Scientist: The target is a small secreted protein from Fusarium falciforme.

Target sequence: MHLIKSILFASLAACSTAMPSRRQTNVLQVQDYAQFQISDGVAGNALQEVAEKFPVEQFRANLAGVSQQDLEILKAARETAEAAETDAGGFNDAIAQVGEDSDDGKALQTGKIKNKVLKLELQVLALQIEQAQGDDNQEKIDEEQQKLDKNVATDKESAGDQSQSVNFQGSSQP

Starting nanobody, numbered sequentially along the chain: DVQLVESGGGLVQPGGSLRLSCAASESISGIYRIAWYRQGPGEQRELVAVIRLSGSINYADSVKGRFTISRDNAKNMVYLLMSNLRPEDTAVYYCNRGPFGPWGQGTQVTVSS

Backbone model:
Amino acid sequence: MHLIKSILFASLAACSTAMPSRRQTNVLQVQDYAQFQISDGVAGNALQEVAEKFPVEQFRANLAGVSQQDLEILKAARETAEAAETDAGGFNDAIAQVGEDSDDGKALQTGKIKNKVLKLELQVLALQIEQAQGDDNQEKIDEEQQKLDKNVATDKESAGDQSQSVNFQGSSQP
Amino acid sequence: DVQLVESGGGLVQPGGSLRLSCAASESISGIYRIAWYRQGPGEQRELVAVIRLSGSINYADSVKGRFTISRDNAKNMVYLLMSNLRPEDTAVYYCNRGPFGPWGQGTQVTVSS
Repeated sequence: MHLIKSILFASLAACSTAMPSRRQTNVLQVQDYAQFQISDGVAGNALQEVAEKFPVEQFRANLAGVSQQDLEILKAARETAEAAETDAGGFNDAIAQVGEDSDDGKALQTGKIKNKVLKLELQVLALQIEQAQGDDNQEKIDEEQQKLDKNVATDKESAGDQSQSVNFQGSSQP
Repeated sequence: DVQLVESGGGLVQPGGSLRLSCAASESISGIYRIAWYRQGPGEQRELVAVIRLSGSINYADSVKGRFTISRDNAKNMVYLLMSNLRPEDTAVYYCNRGPFGPWGQGTQVTVSS
């Protein structure tokens, strides 16, 4: 049992204004897309690769305690992963330029699936944090989890295939 | 981001040779595709050569038989050996992973006549 939790709950009426289930120490730093992307290498382990870039297990062990700053960085990382798919210079542009039926296009499509796993895992995690901190997100969580599961399955079916990321300029800056 | 820095350009006579280098700031052993592009005066940037982890290589028709791309993953280097250079090879040469930027500063090759 967390001694701090027991003490705070016993005395909490005073700081029970304690909106901030967000009193955890910040653990994330702002990073460029190049530092947190998972789309190089090979397919097959995208969900594990997200866990290597973000402390997803740590956050899930105490969703209510995730700091406001960490939540904002997760959401910005998710937004940047989405932009890396759809914006100029992202996966869709690169695939169109090299030809979707080419070997280069196939490697980029593999990378795009891994990038969707990144985006969707971060989105589900952020929604779970927000729900533990007072929001009603269960319907949205279920919807995004279905999308995540489909992309994880596609990544696993492509195990061993070459994957290529893009030179996308963006960051996890809120 | 993997930074790719071009070097090895210079002034050379027609028929001469140069070797361009592309130095990566971190490991390229997980980067499937790396390519050389060039942009001549008033021209659009064009693909010159591609090398992949599979060993697969492609060249633009204009350089086939004269240029050789290679990669050394242990040294994080990609090379473009240019032989039998012609005035039309005059350009700024760039190495990059994909068809879009950001681009490095490039390295100028000038084939004087």

All binding outcomes here are predicted from computed structures of the complex, and none is measured.

Scientist: The first candidate changes L to R at position 53, in the binder's CDR2. How does it fare?

Colleague: It is predicted to bind more weakly than the starting design. L53 only grazes the target's Q162, and with arginine the complex has no reliable pose. So slight a contact does little to explain the loss.

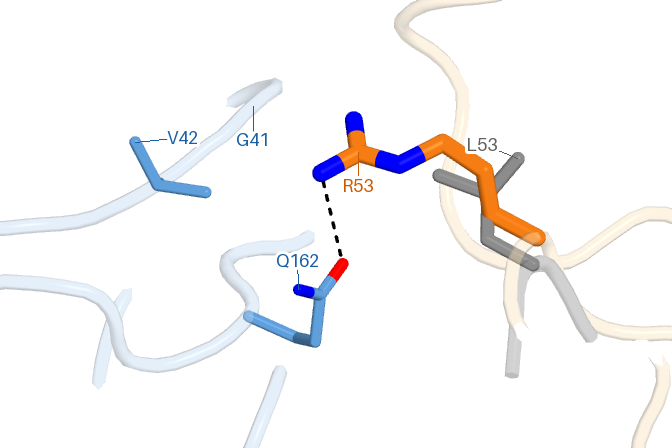
L to R at position 53 beside target G41, V42 and Q162, with the old side chain gray, the new one orange and target residues blue. In every panel, a dashed line is a polar contact in that particular model; a bond that most other predictions lack is treated as absent in the text.

Scientist: What about G to N at position 98, in CDR3?

Colleague: Predicted binding is reduced. G98 has no steady contact with the target, and the asparagine version cannot be placed with confidence. Glycine may allow a backbone shape that this loop needs.

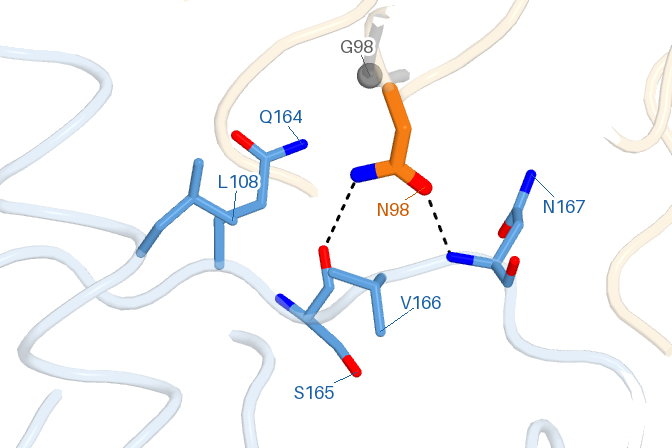
G to N at position 98, with target L108 and Q164 to N167.

Scientist: And P to R next door, at position 99?

Colleague: That underperforms badly in silico. P99 rests against the target's helical residues A94, Q97 and V98, while arginine leaves the pose uncertain. A compact, nonpolar ring plausibly suits that surface better than a long, charged chain.

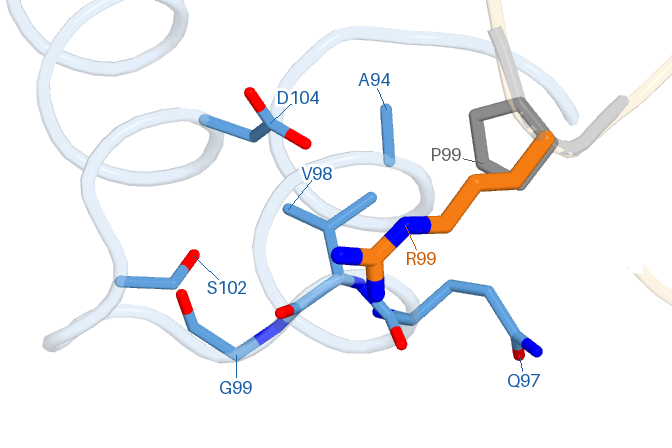
P to R at position 99, overlaid on the earlier pose, near target A94, Q97 and V98.

Scientist: In CDR1, what does G to A at position 30 do?

Colleague: Predicted binding improves, making this the running best. Alanine keeps glycine's backbone-to-backbone hydrogen bond with the target's G41, though the binder's P102 loses its packing on target N167. The methyl group adds no contact of its own, so it may help by steadying the loop.

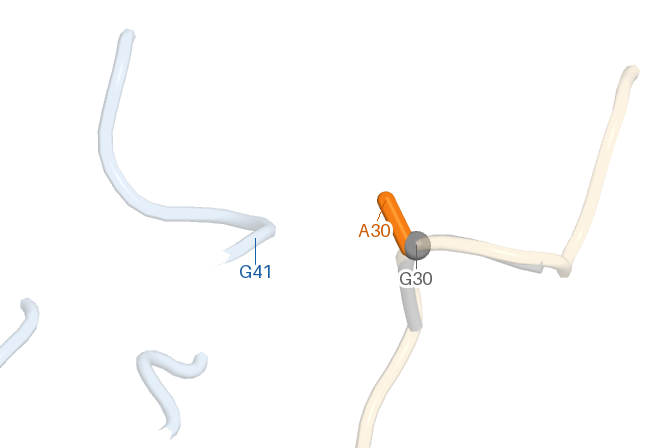
G to A at position 30, with target G41.

Scientist: On that background, take A to S at position 30, Y to W at position 32 and P to A at position 99.

Colleague: The combination is predicted to bind much more weakly. In the running best, A30 bonds to target G41, and P99 lies against A94 and Q97. Y32 packs on target A107, Q162 and Q164, and its backbone hydrogen-bonds to Q164. The candidate has no dependable pose, and the blame cannot be assigned to one mutation.

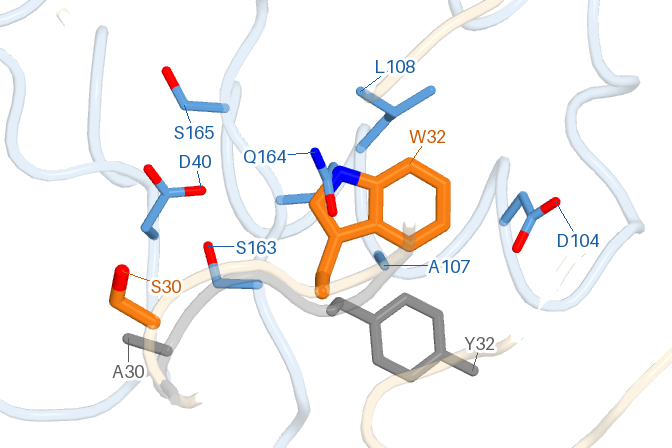
Y to W at position 32 and A to S at position 30, overlaid on the earlier pose, near target D40, A107 and Q164.

Scientist: How about G to K at position 101, in CDR3?

Colleague: Predicted binding drops sharply. G101 just brushes the target's N167, and lysine gives no convincing complex. There may be little room for a long side chain, or the loop may need glycine to turn.

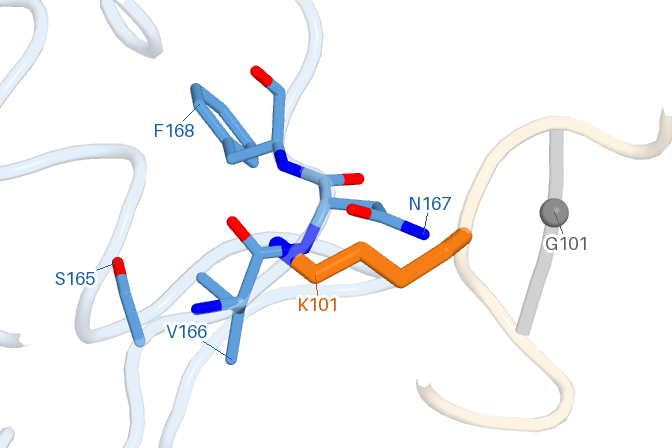
G to K at position 101, overlaid on the earlier pose, with target S165 to F168.

Scientist: What happens with Y to Q at position 32 alone?

Colleague: It underperforms by a wide margin in silico. The tyrosine sits against target A107, Q162 and Q164, whereas glutamine yields no settled pose. Glutamine can form hydrogen bonds but lacks a broad, flat face, which suggests that the ring's packing matters.

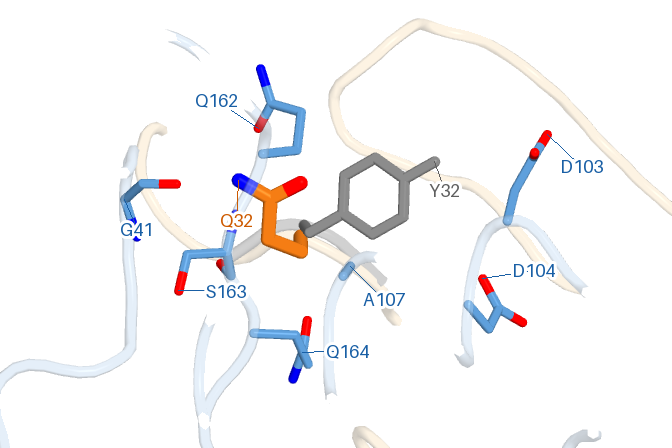
Y to Q at position 32, overlaid on the earlier pose, near target A107, Q162 and Q164.

Scientist: And S to T at position 54, in CDR2?

Colleague: This candidate outperforms the running best in silico and replaces it, carrying A30 and T54 forward. Serine has no consistent target contact, while threonine, larger by a methyl group, lightly touches Q162. The binder's framework residue D1 also loses its packing on target A34. These small shifts do not clearly account for the gain.

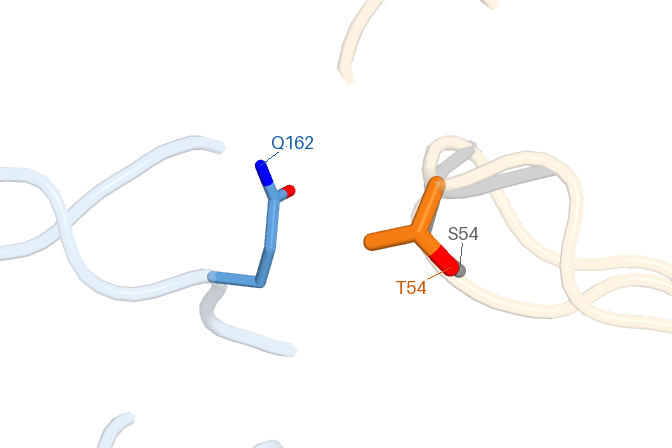
S to T at position 54, with target Q162.

Scientist: Back in CDR3, what about P to G at position 99?

Colleague: Predicted binding is greatly reduced. Proline's packing on target A94, Q97 and V98 gives way to an uncertain pose. Since both long arginine and tiny glycine do poorly, crowding alone is an unlikely explanation. Proline probably supplies both a fitting surface and a stiff backbone.

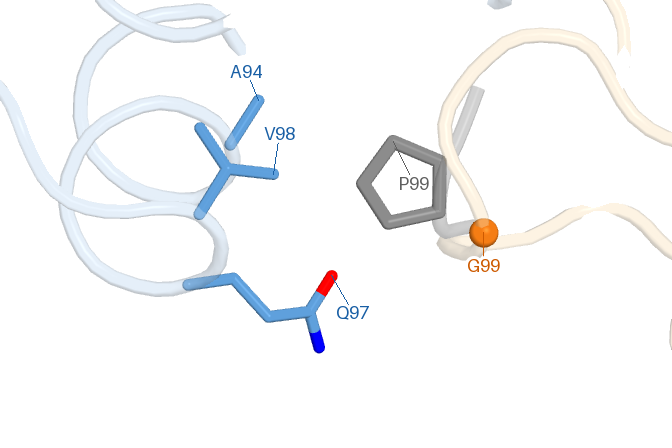
P to G at position 99, with target A94, Q97 and V98.

Scientist: Suppose we change A to Y at position 30.

Colleague: It is predicted to bind far more weakly. Tyrosine keeps the backbone hydrogen bond to target G41 and adds packing on D40, so an extra contact is no guarantee of a gain. The bulky ring might disturb D40, which forms a salt bridge with the binder's R97, but the contacts do not establish that.

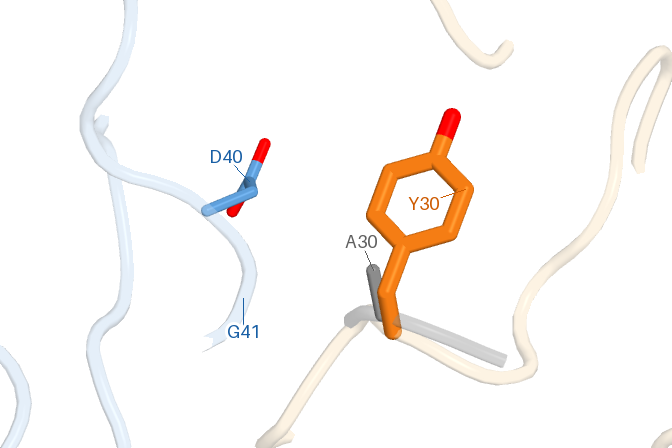
A to Y at position 30, with target D40 and G41.

Scientist: Next come R to H at position 52, N to E at position 96 and G to R at position 98.

Colleague: Together they underperform heavily in silico, with no trustworthy pose. Beforehand, R52 in CDR2 forms a salt bridge with target D104, N96 in CDR3 hydrogen-bonds to N167, and G98 skims N167. Histidine is shorter than arginine and mostly uncharged, and glutamate cannot donate a hydrogen bond as asparagine does. Any of the three mutations could be responsible.

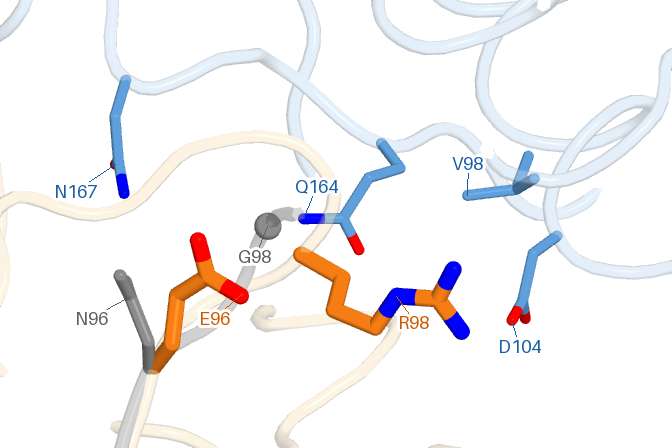
G to R at position 98 and N to E at position 96, overlaid on the earlier pose, near target D104, Q164 and N167.

Scientist: What of Y to N at position 32, G to H at position 98 and F to G at position 100?

Colleague: Predicted binding falls steeply, and the binder cannot be placed reliably. The candidate removes Y32's ring from target A107, Q162 and Q164, and F100's ring from G89, D93, A94 and Q97. It also adds bulk where G98 brushes N167. Losing two packing surfaces is a plausible cause, though the effects cannot be separated.

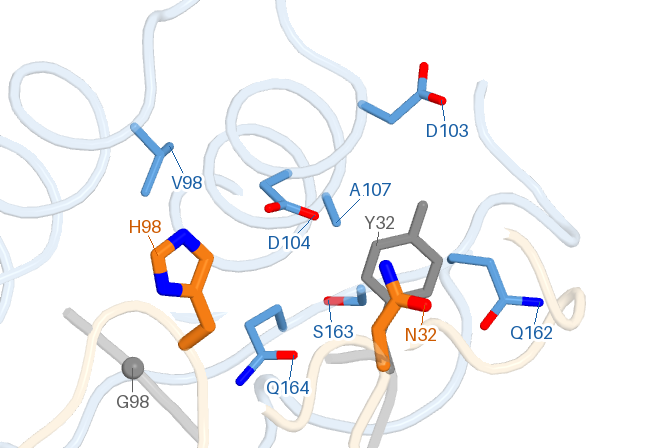
Y to N at position 32 and G to H at position 98, overlaid on the earlier pose, near target V98, A107 and Q164.

Scientist: And Y to K at position 32, R to H at position 33 and P to S at position 99?

Colleague: That set is predicted to bind much more weakly, with its pose unresolved. In the running best, R33 in CDR1 packs against target D104 and forms a salt bridge with it, while its backbone bonds to Q164. Histidine would struggle to keep that charge pairing. But the tyrosine and proline packing surfaces go too, so R33's share is unknown.

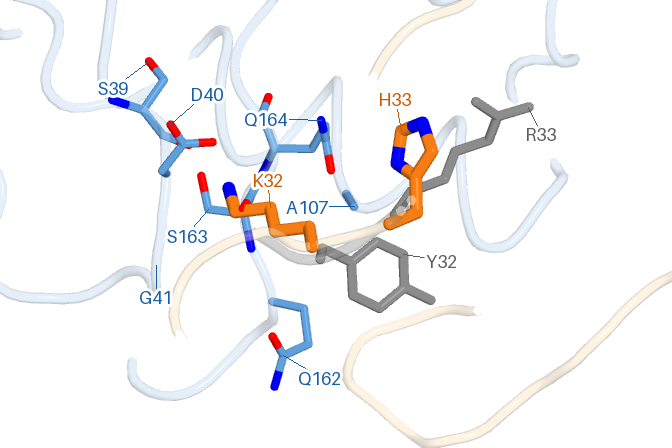
Y to K at position 32 and R to H at position 33, overlaid on the earlier pose, near target D40, A107 and Q164.

Scientist: What does R to L at position 97, in CDR3, do by itself?

Colleague: Predicted binding is strongly reduced. R97 pairs with the target's D40 and packs on N167, while leucine leaves no credible pose. Leucine has neither the charge nor the reach, so the salt bridge is probably an important anchor.

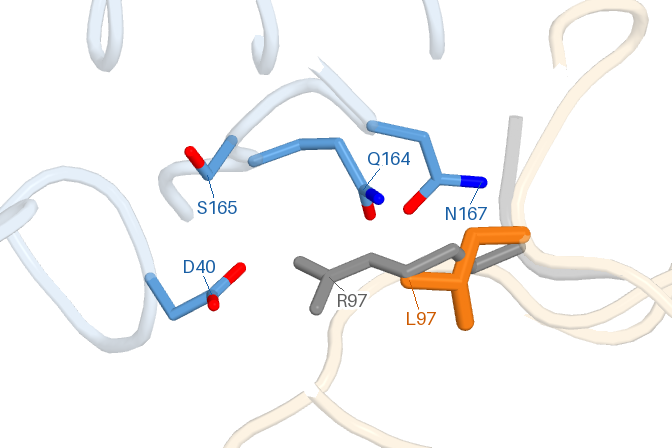
R to L at position 97, overlaid on the earlier pose, near target D40 and N167.

Scientist: How does G to N at position 98 fare with A30 and T54 present?

Colleague: It underperforms markedly in silico. Where glycine barely meets target N167, asparagine now hydrogen-bonds to that residue's backbone, but the binder's F100 loses its packing on target Q97. The new bond may come at the expense of the loop's fit against the helix.

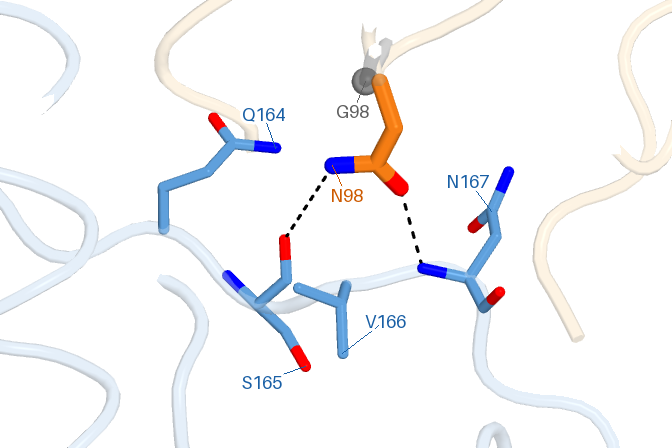
G to N at position 98, with target Q164 to N167.

Scientist: Consider A to N at position 30, Y to F at position 32 and F to M at position 100.

Colleague: This candidate is predicted to bind more tightly and becomes the running best. N30 keeps the backbone bond to target G41 and also packs against it. F32 retains the packing on A107, Q162 and Q164, though the backbone hydrogen bond to Q164 is gone. Flexible, nonpolar M100 covers the same G89, D93, A94 and Q97 as phenylalanine, and the binder's D1 regains target A34. The gain belongs to the set, as none of these mutations is tried alone.

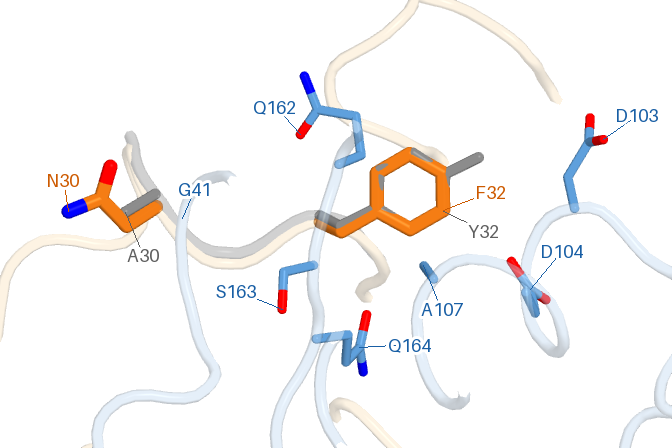
Y to F at position 32 and A to N at position 30, near target G41, A107, Q162 and Q164.

Scientist: And L to R at position 53 on this background?

Colleague: Predicted binding is far weaker. Leucine's light touch on target Q162 is exchanged for equally faint contacts with G41 and V42, and the binder's D1 loses A34. Arginine finds no salt bridge, which may leave its charge uncompensated.

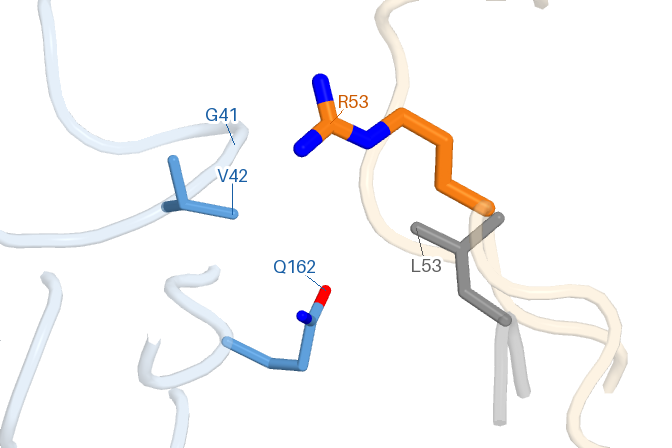
L to R at position 53, with target G41, V42 and Q162.

Scientist: Which design comes out best overall?

Colleague: The one carrying N30, F32, T54 and M100. It is predicted to bind much more tightly than the start, although confidence in its modeled interface is only moderate.

Its sequence: DVQLVESGGGLVQPGGSLRLSCAASESISNIFRIAWYRQGPGEQRELVAVIRLTGSINYADSVKGRFTISRDNAKNMVYLLMSNLRPEDTAVYYCNRGPMGPWGQGTQVTVSS

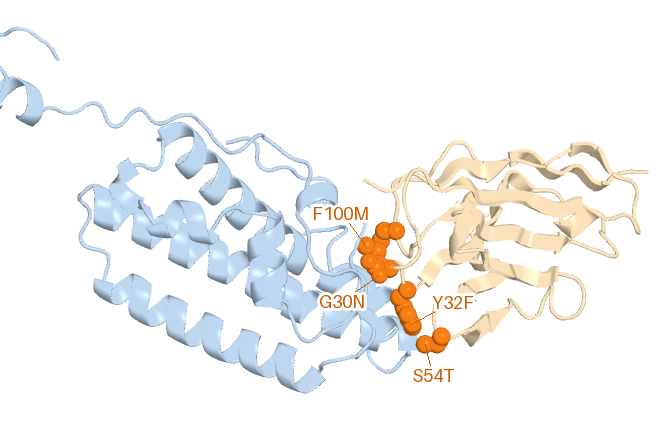
The whole final complex, with the target pale blue, the binder pale orange and side chains that differ from the start as orange spheres.

Scientist: So what does this target want from a binder?

Colleague: The predictions favor arginines facing its aspartates: binder R97 against D40, and R33 and R52 against D104, though only R97 is tested alone. They favor proline at 99 and a sizable nonpolar residue, methionine or phenylalanine, at 100, covering the target's surface from G89 to V98. Position 32 suits a phenylalanine or tyrosine ring against target A107, Q162 and Q164. Position 30 suits a modest side chain, alanine or asparagine, with its backbone bonded to target G41. The best design also keeps N96 bonded to target N167, and threonine is preferred to serine at 54.

The predictions argue against replacing the glycines at 98 and 101, and against tyrosine at 30, glutamine at 32 or arginine at 53. Positive charge appears useful where it meets an acidic partner, and a new contact may be worth little if it unsettles the existing packing.